A site that mixes exposed hydrocarbon with charge poses a double problem: a binder must cover the greasy side chains without stripping water from polar groups and leaving them unpartnered. The target here, a DUF3253 domain-containing protein, offers such a site, largely helical, with tryptophan and leucines among glutamates and arginines.

Target sequence: MARYLWAMSVTRERIAEEVVRLCEARGPGKTVCPSEVARALEAGEAAWRALMPEVREVAVALAREGRIAVYRKGRVVSDPEAGGPIRLGLPRG

Starting binder, a nanobody (VHH): QVQLQESGGGSVQAGGSLTLSCAASGYISSIGHMGWFRQAPGKENEGVAAINVHSGSTTYADSVKGRFTISRDNAKDTVYLRMNSLKPEDTAIYYCASLVLDVSTLKEKVYWGQGTQVTVSS

Every structure and outcome described here is a model's prediction, and none is an experimental measurement. Residues are numbered sequentially along each chain, without an antibody numbering scheme.

At the start, the binder's His33, Phe37, Leu99 and Val110 gather around target Trp6, while its Ala50 and Thr59 meet target Leu5. Of its three binding loops, CDR1 and CDR2 supply hydrogen bonds to target Ser9, Arg12 and Glu54, and CDR3 stretches from target Trp6 across to Leu62 and Arg67. Each mutant is made from the best design so far, called the working design, and compared with it.

## Mutant 1: Ser30Gly and Leu106Ile

Predicted binding strength for the Ser30Gly, Leu106Ile mutant is higher than for the starting design. In CDR3, Leu106 rests against target Arg67, whereas isoleucine also reaches Ala16, Glu17 and Leu62. Position 30 in CDR1 only grazes target Arg12 either way, and binder Glu108 loses its packing against target Thr11. The isoleucine's broader fit is the likelier cause, though neither substitution is tested alone. Both enter the working design.

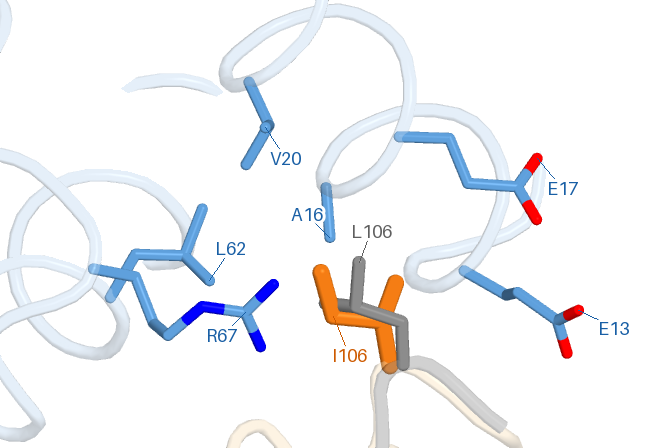
Leu106Ile, with the old side chain gray, the new one orange, and target residues including Ala16, Glu17, Leu62 and Arg67 blue. In every panel, a dashed line is a polar contact in that particular model; only those that persist from model to model count as bonds in the text.

## Mutant 2: Leu101Gly and Val110Ala

According to the prediction, Leu101Gly with Val110Ala makes the binder worse at holding the target. Of these CDR3 residues, Leu101 lies against target Arg12 and Glu13, while Val110 now just brushes Trp6. The mutant cannot be placed reliably, so its contacts are unknown. Lost hydrocarbon surface or a floppier loop could be responsible, and neither substitution is kept.

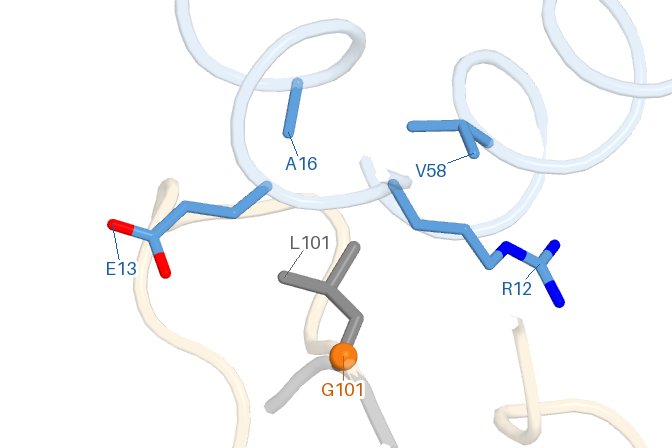
Leu101Gly laid onto the earlier design's pose, beside target Arg12, Glu13, Ala16 and Val58.

## Mutant 3: Gly32Leu

The modelled complex with the Gly32Leu mutant holds together far less tightly than that of the working design. Gly32 in CDR1 makes glancing contact with target Arg12 and Glu54, and no dependable arrangement emerges with leucine. There may be too little room for a bulky side chain, and glycine stays.

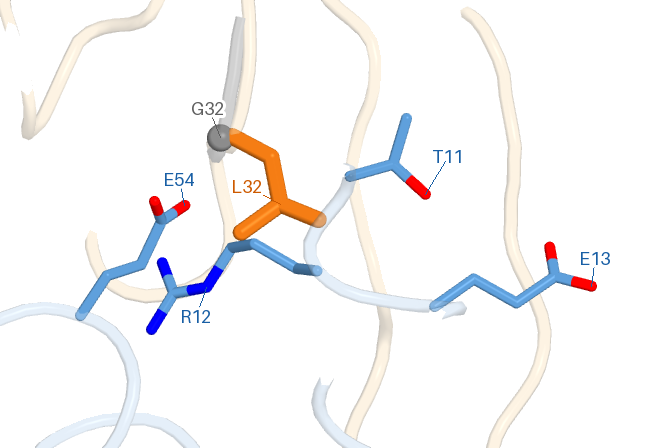
Gly32Leu superimposed on the earlier pose, near target Thr11, Arg12, Glu13 and Glu54.

## Mutant 4: Thr59Asp

On this prediction, Thr59Asp would make binding weaker. Thr59 in CDR2 leans on target Leu5, and where the aspartate would sit is uncertain. It probably suits a leucine neighbor poorly, since it lacks threonine's methyl group and carries a charge that prefers water. The working design is unchanged.

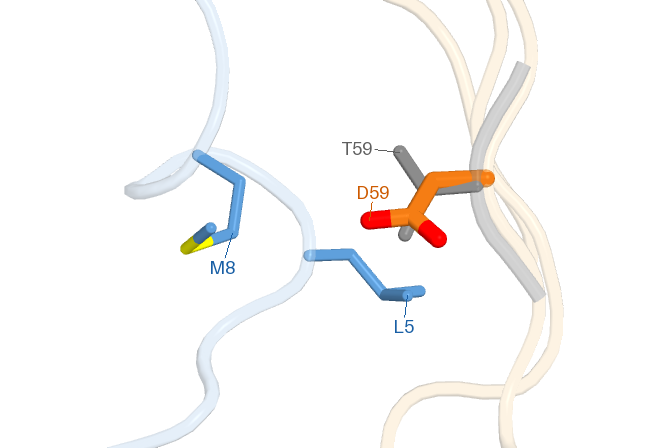
Thr59Asp with target Leu5 and Met8.

## Mutant 5: Gly32Asn

Computed binding strength for Gly32Asn is far lower than for the working design. Asparagine could in principle hydrogen-bond to target Arg12 or Glu54, which glycine only skims, yet no trustworthy complex appears. With both a greasy and a polar replacement faring badly, the retained glycine probably matters for its size or its unusual backbone freedom.

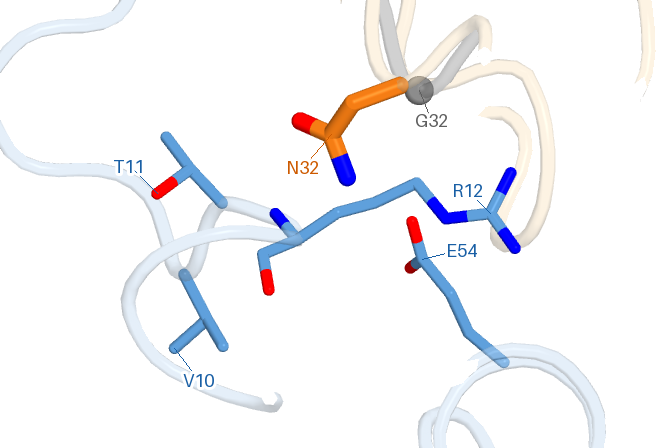
Gly32Asn laid onto the earlier pose, near target Val10, Thr11, Arg12 and Glu54.

## Mutant 6: Leu99Lys

Leu99Lys is predicted to make the binder much worse at holding the target. In the working design, this CDR3 leucine nestles against target Trp6 and Thr11. The mutant's placement is unresolved, but lysine plausibly brings a charge into a partly buried spot while giving up leucine's branched shape. Leucine remains.

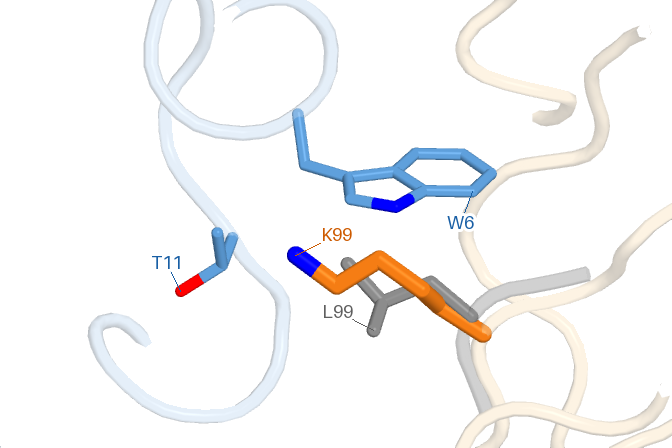
Leu99Lys with target Trp6 and Thr11.

## Mutant 7: Ala50Thr and Val110Asp

With Ala50Thr and Val110Asp, the complex is expected to be tighter than with the working design. Binder position 50 in CDR2 contacts target Leu5 and Trp6 both before and after. In CDR3, Asp110 gives up valine's faint touch on target Trp6 and finds no lasting partner.

Elsewhere, binder Glu108 regains its packing against target Thr11, but the hydrogen bonds from binder Ser29 and His33 to target Arg12 and Ser9 disappear, as does Thr59's packing against target Leu5. These contacts do not explain the gain or show which substitution earns it. Both are carried forward.

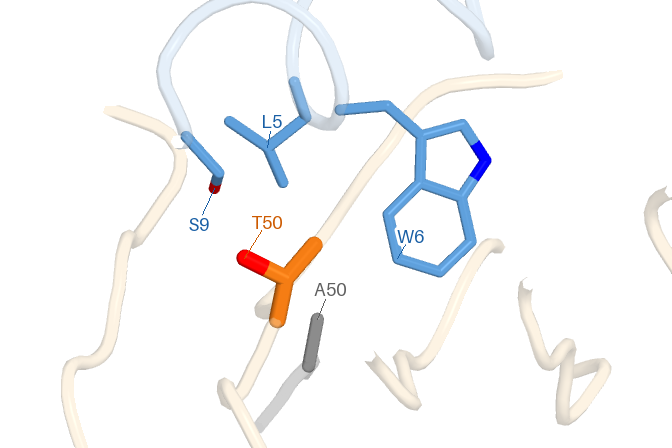
Ala50Thr with target Leu5, Trp6 and Ser9.

## Mutant 8: Leu101Ile

In the model, Leu101Ile makes binding much weaker. Leucine lies along target Arg12 and Glu13, whose charged tips sit on hydrocarbon stems, while the isoleucine mutant finds no convincing position and is dropped. Because the two are isomers, shape is the likely issue: branching next to the backbone may crowd the loop or miss those stems.

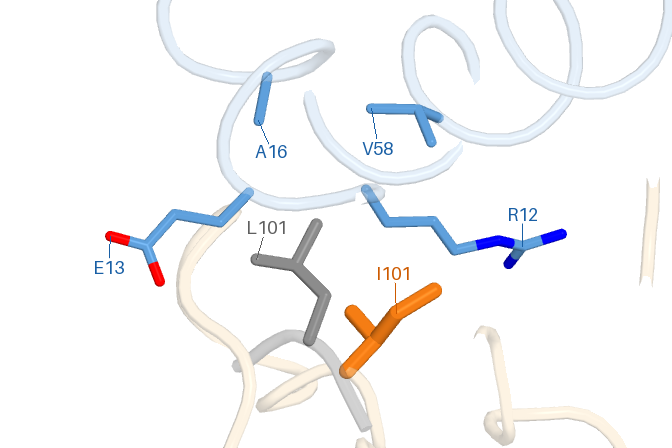
Leu101Ile superimposed on the earlier pose, beside target Arg12, Glu13, Ala16 and Val58.

## Mutant 9: Leu99His

Predicted affinity for Leu99His falls far below that of the working design. Leu99 sits against target Trp6, and although histidine can stack with tryptophan, no reliable binding geometry results. A flat, polar ring seems a poor stand-in for aliphatic leucine, which is retained.

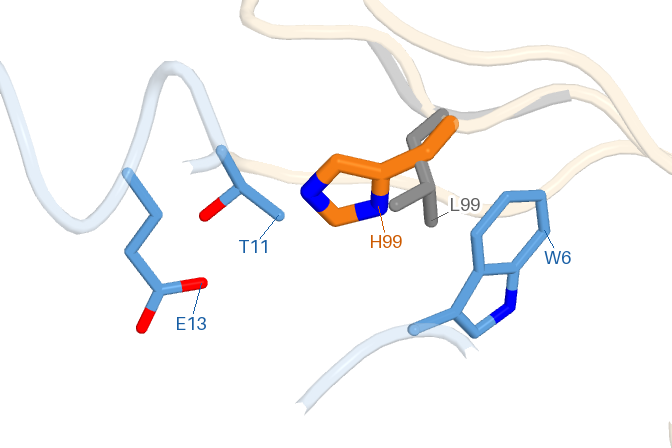
Leu99His laid onto the earlier pose, near target Trp6, Thr11 and Glu13.

## Mutant 10: Thr50Ala and Val103Ile

According to the prediction, Thr50Ala with Val103Ile leaves the binder about equally good at holding the target. Binder position 50 still meets target Leu5 and Trp6, and Ile103 in CDR3 covers target Ala61, Leu62 and Glu65 as valine does. Framework Phe37 adds a contact with target Leu5. Both substitutions may be nearly neutral, or their effects may cancel. The working design keeps Thr50 and Val103.

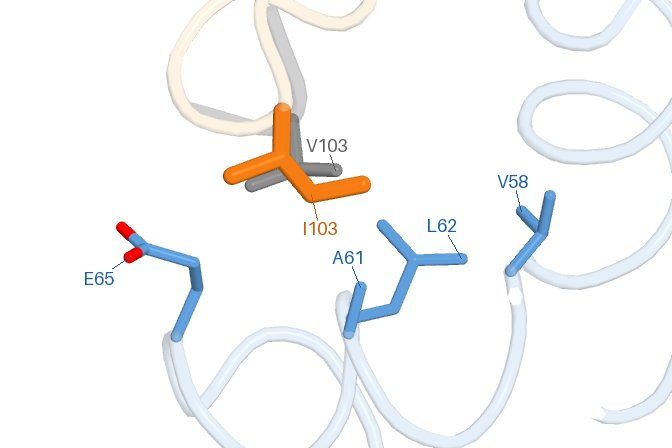
Val103Ile with target Val58, Ala61, Leu62 and Glu65.

## Mutant 11: Leu99Met and Glu108Gln

The Leu99Met, Glu108Gln mutant is computed to bind far less tightly than the working design. Beforehand, Leu99 contacts target Trp6, while Glu108, also in CDR3, packs against target Thr11 and Glu13 and hydrogen-bonds to both, using its backbone for Glu13. Glutamine should ease charge repulsion from target Glu13, but the new contacts cannot be read with confidence. Earlier losses at position 99 make methionine a suspect without clearing glutamine. Neither is kept.

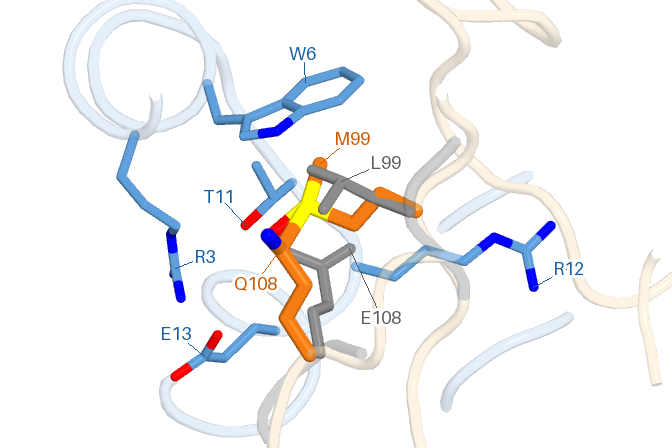
Glu108Gln and Leu99Met with target Arg3, Trp6, Thr11, Arg12 and Glu13.

## Mutant 12: Thr50Val and Val103Leu

On this prediction, Thr50Val with Val103Leu would weaken binding. Val50 preserves the contacts with target Leu5 and Trp6 but lacks threonine's hydroxyl. Leu103 keeps target Ala61 and Glu65 and loses Leu62, which both valine and isoleucine reach. Branching near the backbone may therefore suit position 103, although the missing hydroxyl could also contribute. The pair is set aside.

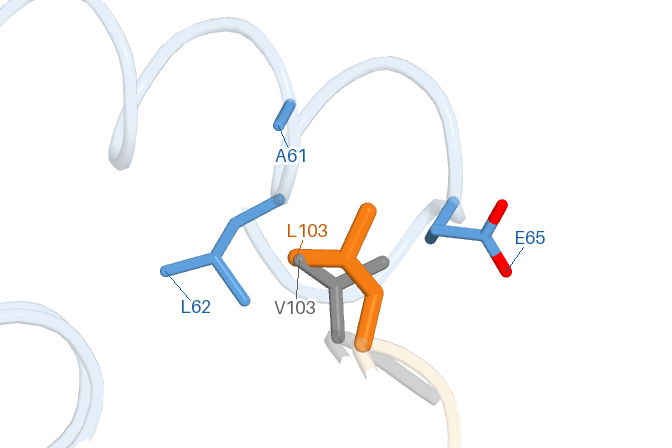
Val103Leu with target Ala61, Leu62 and Glu65.

## Mutant 13: Thr59Val

Modelled binding strength for Thr59Val is higher than for the working design. By now Thr59 only skirts target Leu5, Met8 and Ser9, whereas valine settles against Leu5 and Met8. Binder Glu108 again loses its packing against target Thr11. Swapping a hydroxyl for a methyl changes shape very little, so this gain and the loss with aspartate both suggest a preference for hydrocarbon. Val59 joins the working design.

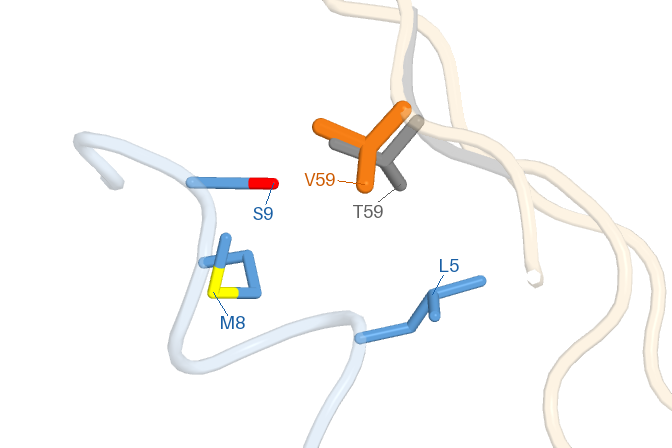
Thr59Val with target Leu5, Met8 and Ser9.

## Mutant 14: Leu99Arg

Leu99Arg is expected to leave the binder much less able to hold the target. Arginine often lies favorably over tryptophan rings, but no credible complex shows it taking over leucine's contact with target Trp6. As with lysine, length and charge probably fit this spot badly, and leucine stays.

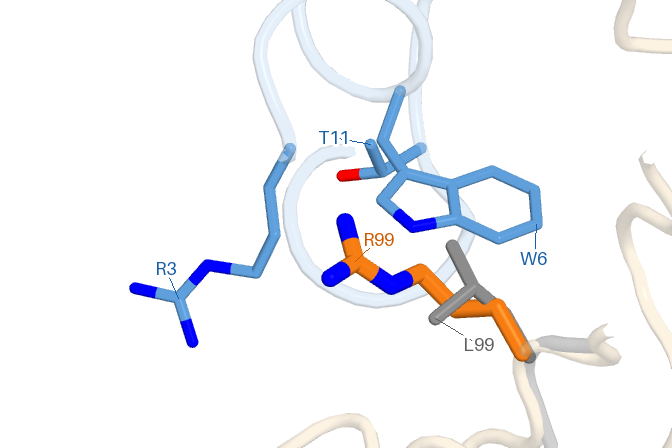
Leu99Arg with target Arg3, Trp6 and Thr11.

## Mutant 15: Ile106Thr

The predicted complex with Ile106Thr is far weaker than that of the working design. Ile106 spans target Ala16, Glu17 and Leu62, while threonine reaches only Ala16. Binder Leu101 picks up target Ala16 and Val58, and Ser104 gains a backbone hydrogen bond to target Arg67, apparently without compensating. Threonine shares isoleucine's branching, so lost nonpolar bulk is the likely cost. Isoleucine is retained.

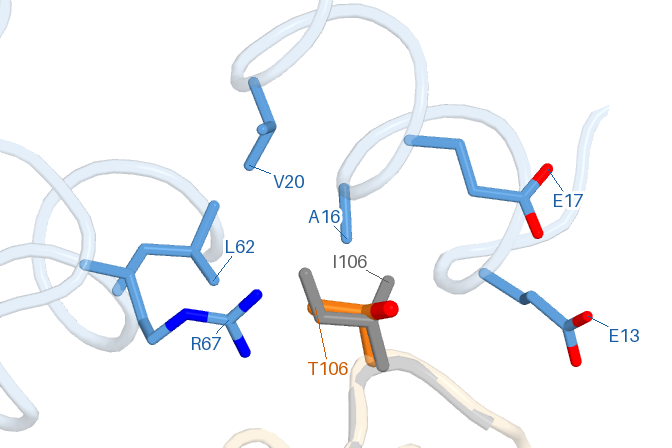
Ile106Thr with target residues including Ala16, Glu17, Val20 and Leu62.

## Mutant 16: Ile106Gln

By the model's account, Ile106Gln would make binding much weaker. Whether glutamine keeps any of isoleucine's contacts with target Ala16, Glu17 and Leu62 is unclear, as the mutant has no well-defined placement. A longer polar residue thus does badly too, supporting the inference that this position needs hydrocarbon. The working design stands.

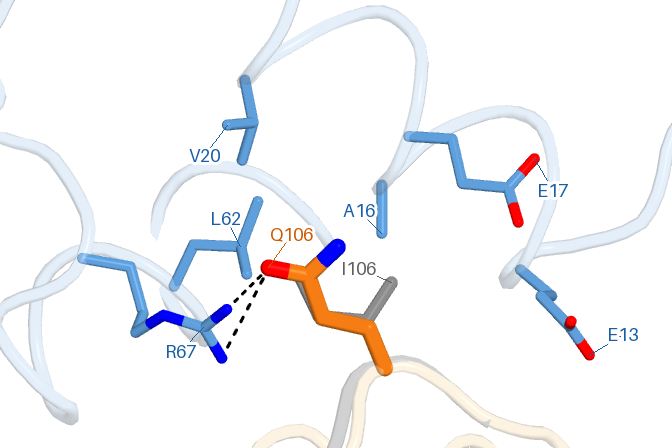
Ile106Gln with target residues including Ala16, Glu17, Leu62 and Arg67.

## Mutant 17: His33Asn

Predicted binding strength for His33Asn is far higher than for the working design. In CDR1, histidine presses against target Trp6, Ser9 and Thr11. Asparagine keeps Trp6 and Thr11 and adds a hydrogen bond to the backbone of target Val10. Binder Asn52 now bonds to that backbone too, and binder Ser55 meets target Ala50 and Leu51.

Against this, Ile106 loses target Glu17, and Glu108 loses its hydrogen bond to target Thr11. The smaller amide may let CDR1 and CDR2 seat more closely and satisfy the target's exposed backbone. Asn33 is carried forward.

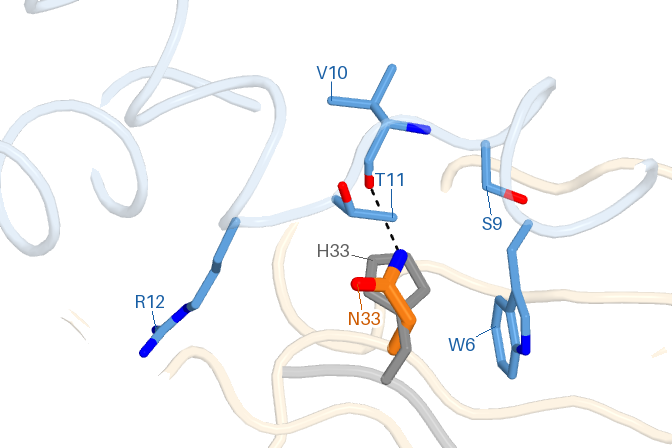
His33Asn with target Trp6, Ser9, Val10, Thr11 and Arg12.

## Mutant 18: Ser55Pro and Thr105Val

According to the prediction, Ser55Pro with Thr105Val makes the binder worse at holding the target. Pro55 in CDR2 keeps target Ala50 but loses Leu51, while position 105 in CDR3 hardly reaches target Arg67 in either form. Binder Asn33 gains a hydrogen bond to target Ser9, and binder His54 and Ser104 gain contacts with target Pro53 and Glu65, respectively.

However, binder Thr50 loses a hydrogen bond to target Ser9, and Asn52 loses its bonds to target Val10 and Glu54. Proline's rigid ring may distort CDR2, though its effect is not isolated. Neither substitution is kept.

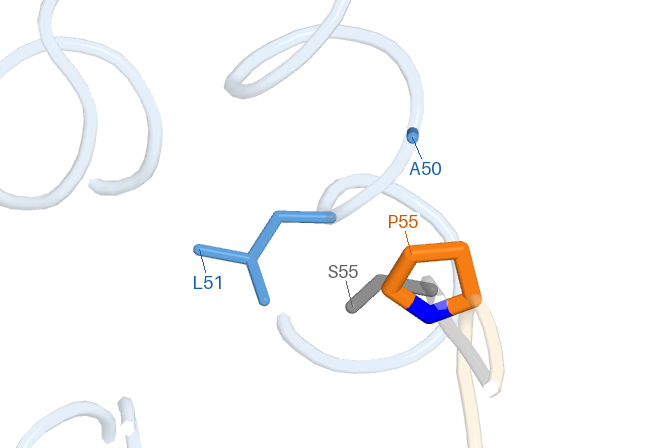
Ser55Pro with target Ala50 and Leu51.

## What this target wants from a binder

The best design overall is mutant 17, which carries Ser30Gly, His33Asn, Ala50Thr, Thr59Val, Leu106Ile and Val110Asp. Its interface is modelled with confidence, and it is predicted to bind far better than the starting nanobody.

Final sequence: QVQLQESGGGSVQAGGSLTLSCAASGYISGIGNMGWFRQAPGKENEGVATINVHSGSTVYADSVKGRFTISRDNAKDTVYLRMNSLKPEDTAIYYCASLVLDVSTIKEKDYWGQGTQVTVSS

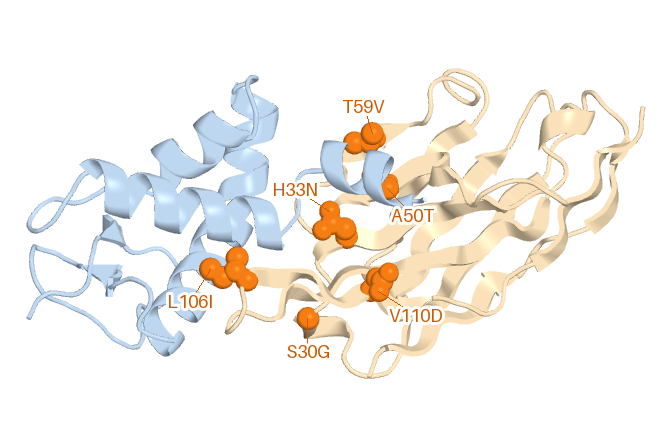
The whole final complex, with the target pale blue, the binder pale orange and side chains that differ from the start as orange spheres.

The predictions favor well-fitted hydrocarbon on two patches. Near the target's N-terminus, binder Phe37 and Leu99 cover Trp6, Val59 covers Leu5 and Met8, and a small residue such as Thr50 meets both Leu5 and Trp6. Around target Leu62, they favor isoleucine at binder position 106 and valine, or perhaps isoleucine, at 103. Between the patches, binder Leu101 lies along target Arg12 and Glu13.

For the polar middle of the site, they favor compact hydrogen-bonding side chains, most clearly Asn33, which joins Asn52 in engaging the backbone of target Val10. Binder His54 and Glu108 add hydrogen bonds around target Arg12 and Glu13, though their individual worth is untested.

The predictions argue against adding a side chain at binder position 32, putting aspartate at 59, placing charged or polar residues at 99, making 106 polar and, less certainly, using proline at 55. They also caution against treating similar residues as interchangeable: isoleucine belongs to the best design at 106, yet at 101 it sharply weakens predicted binding.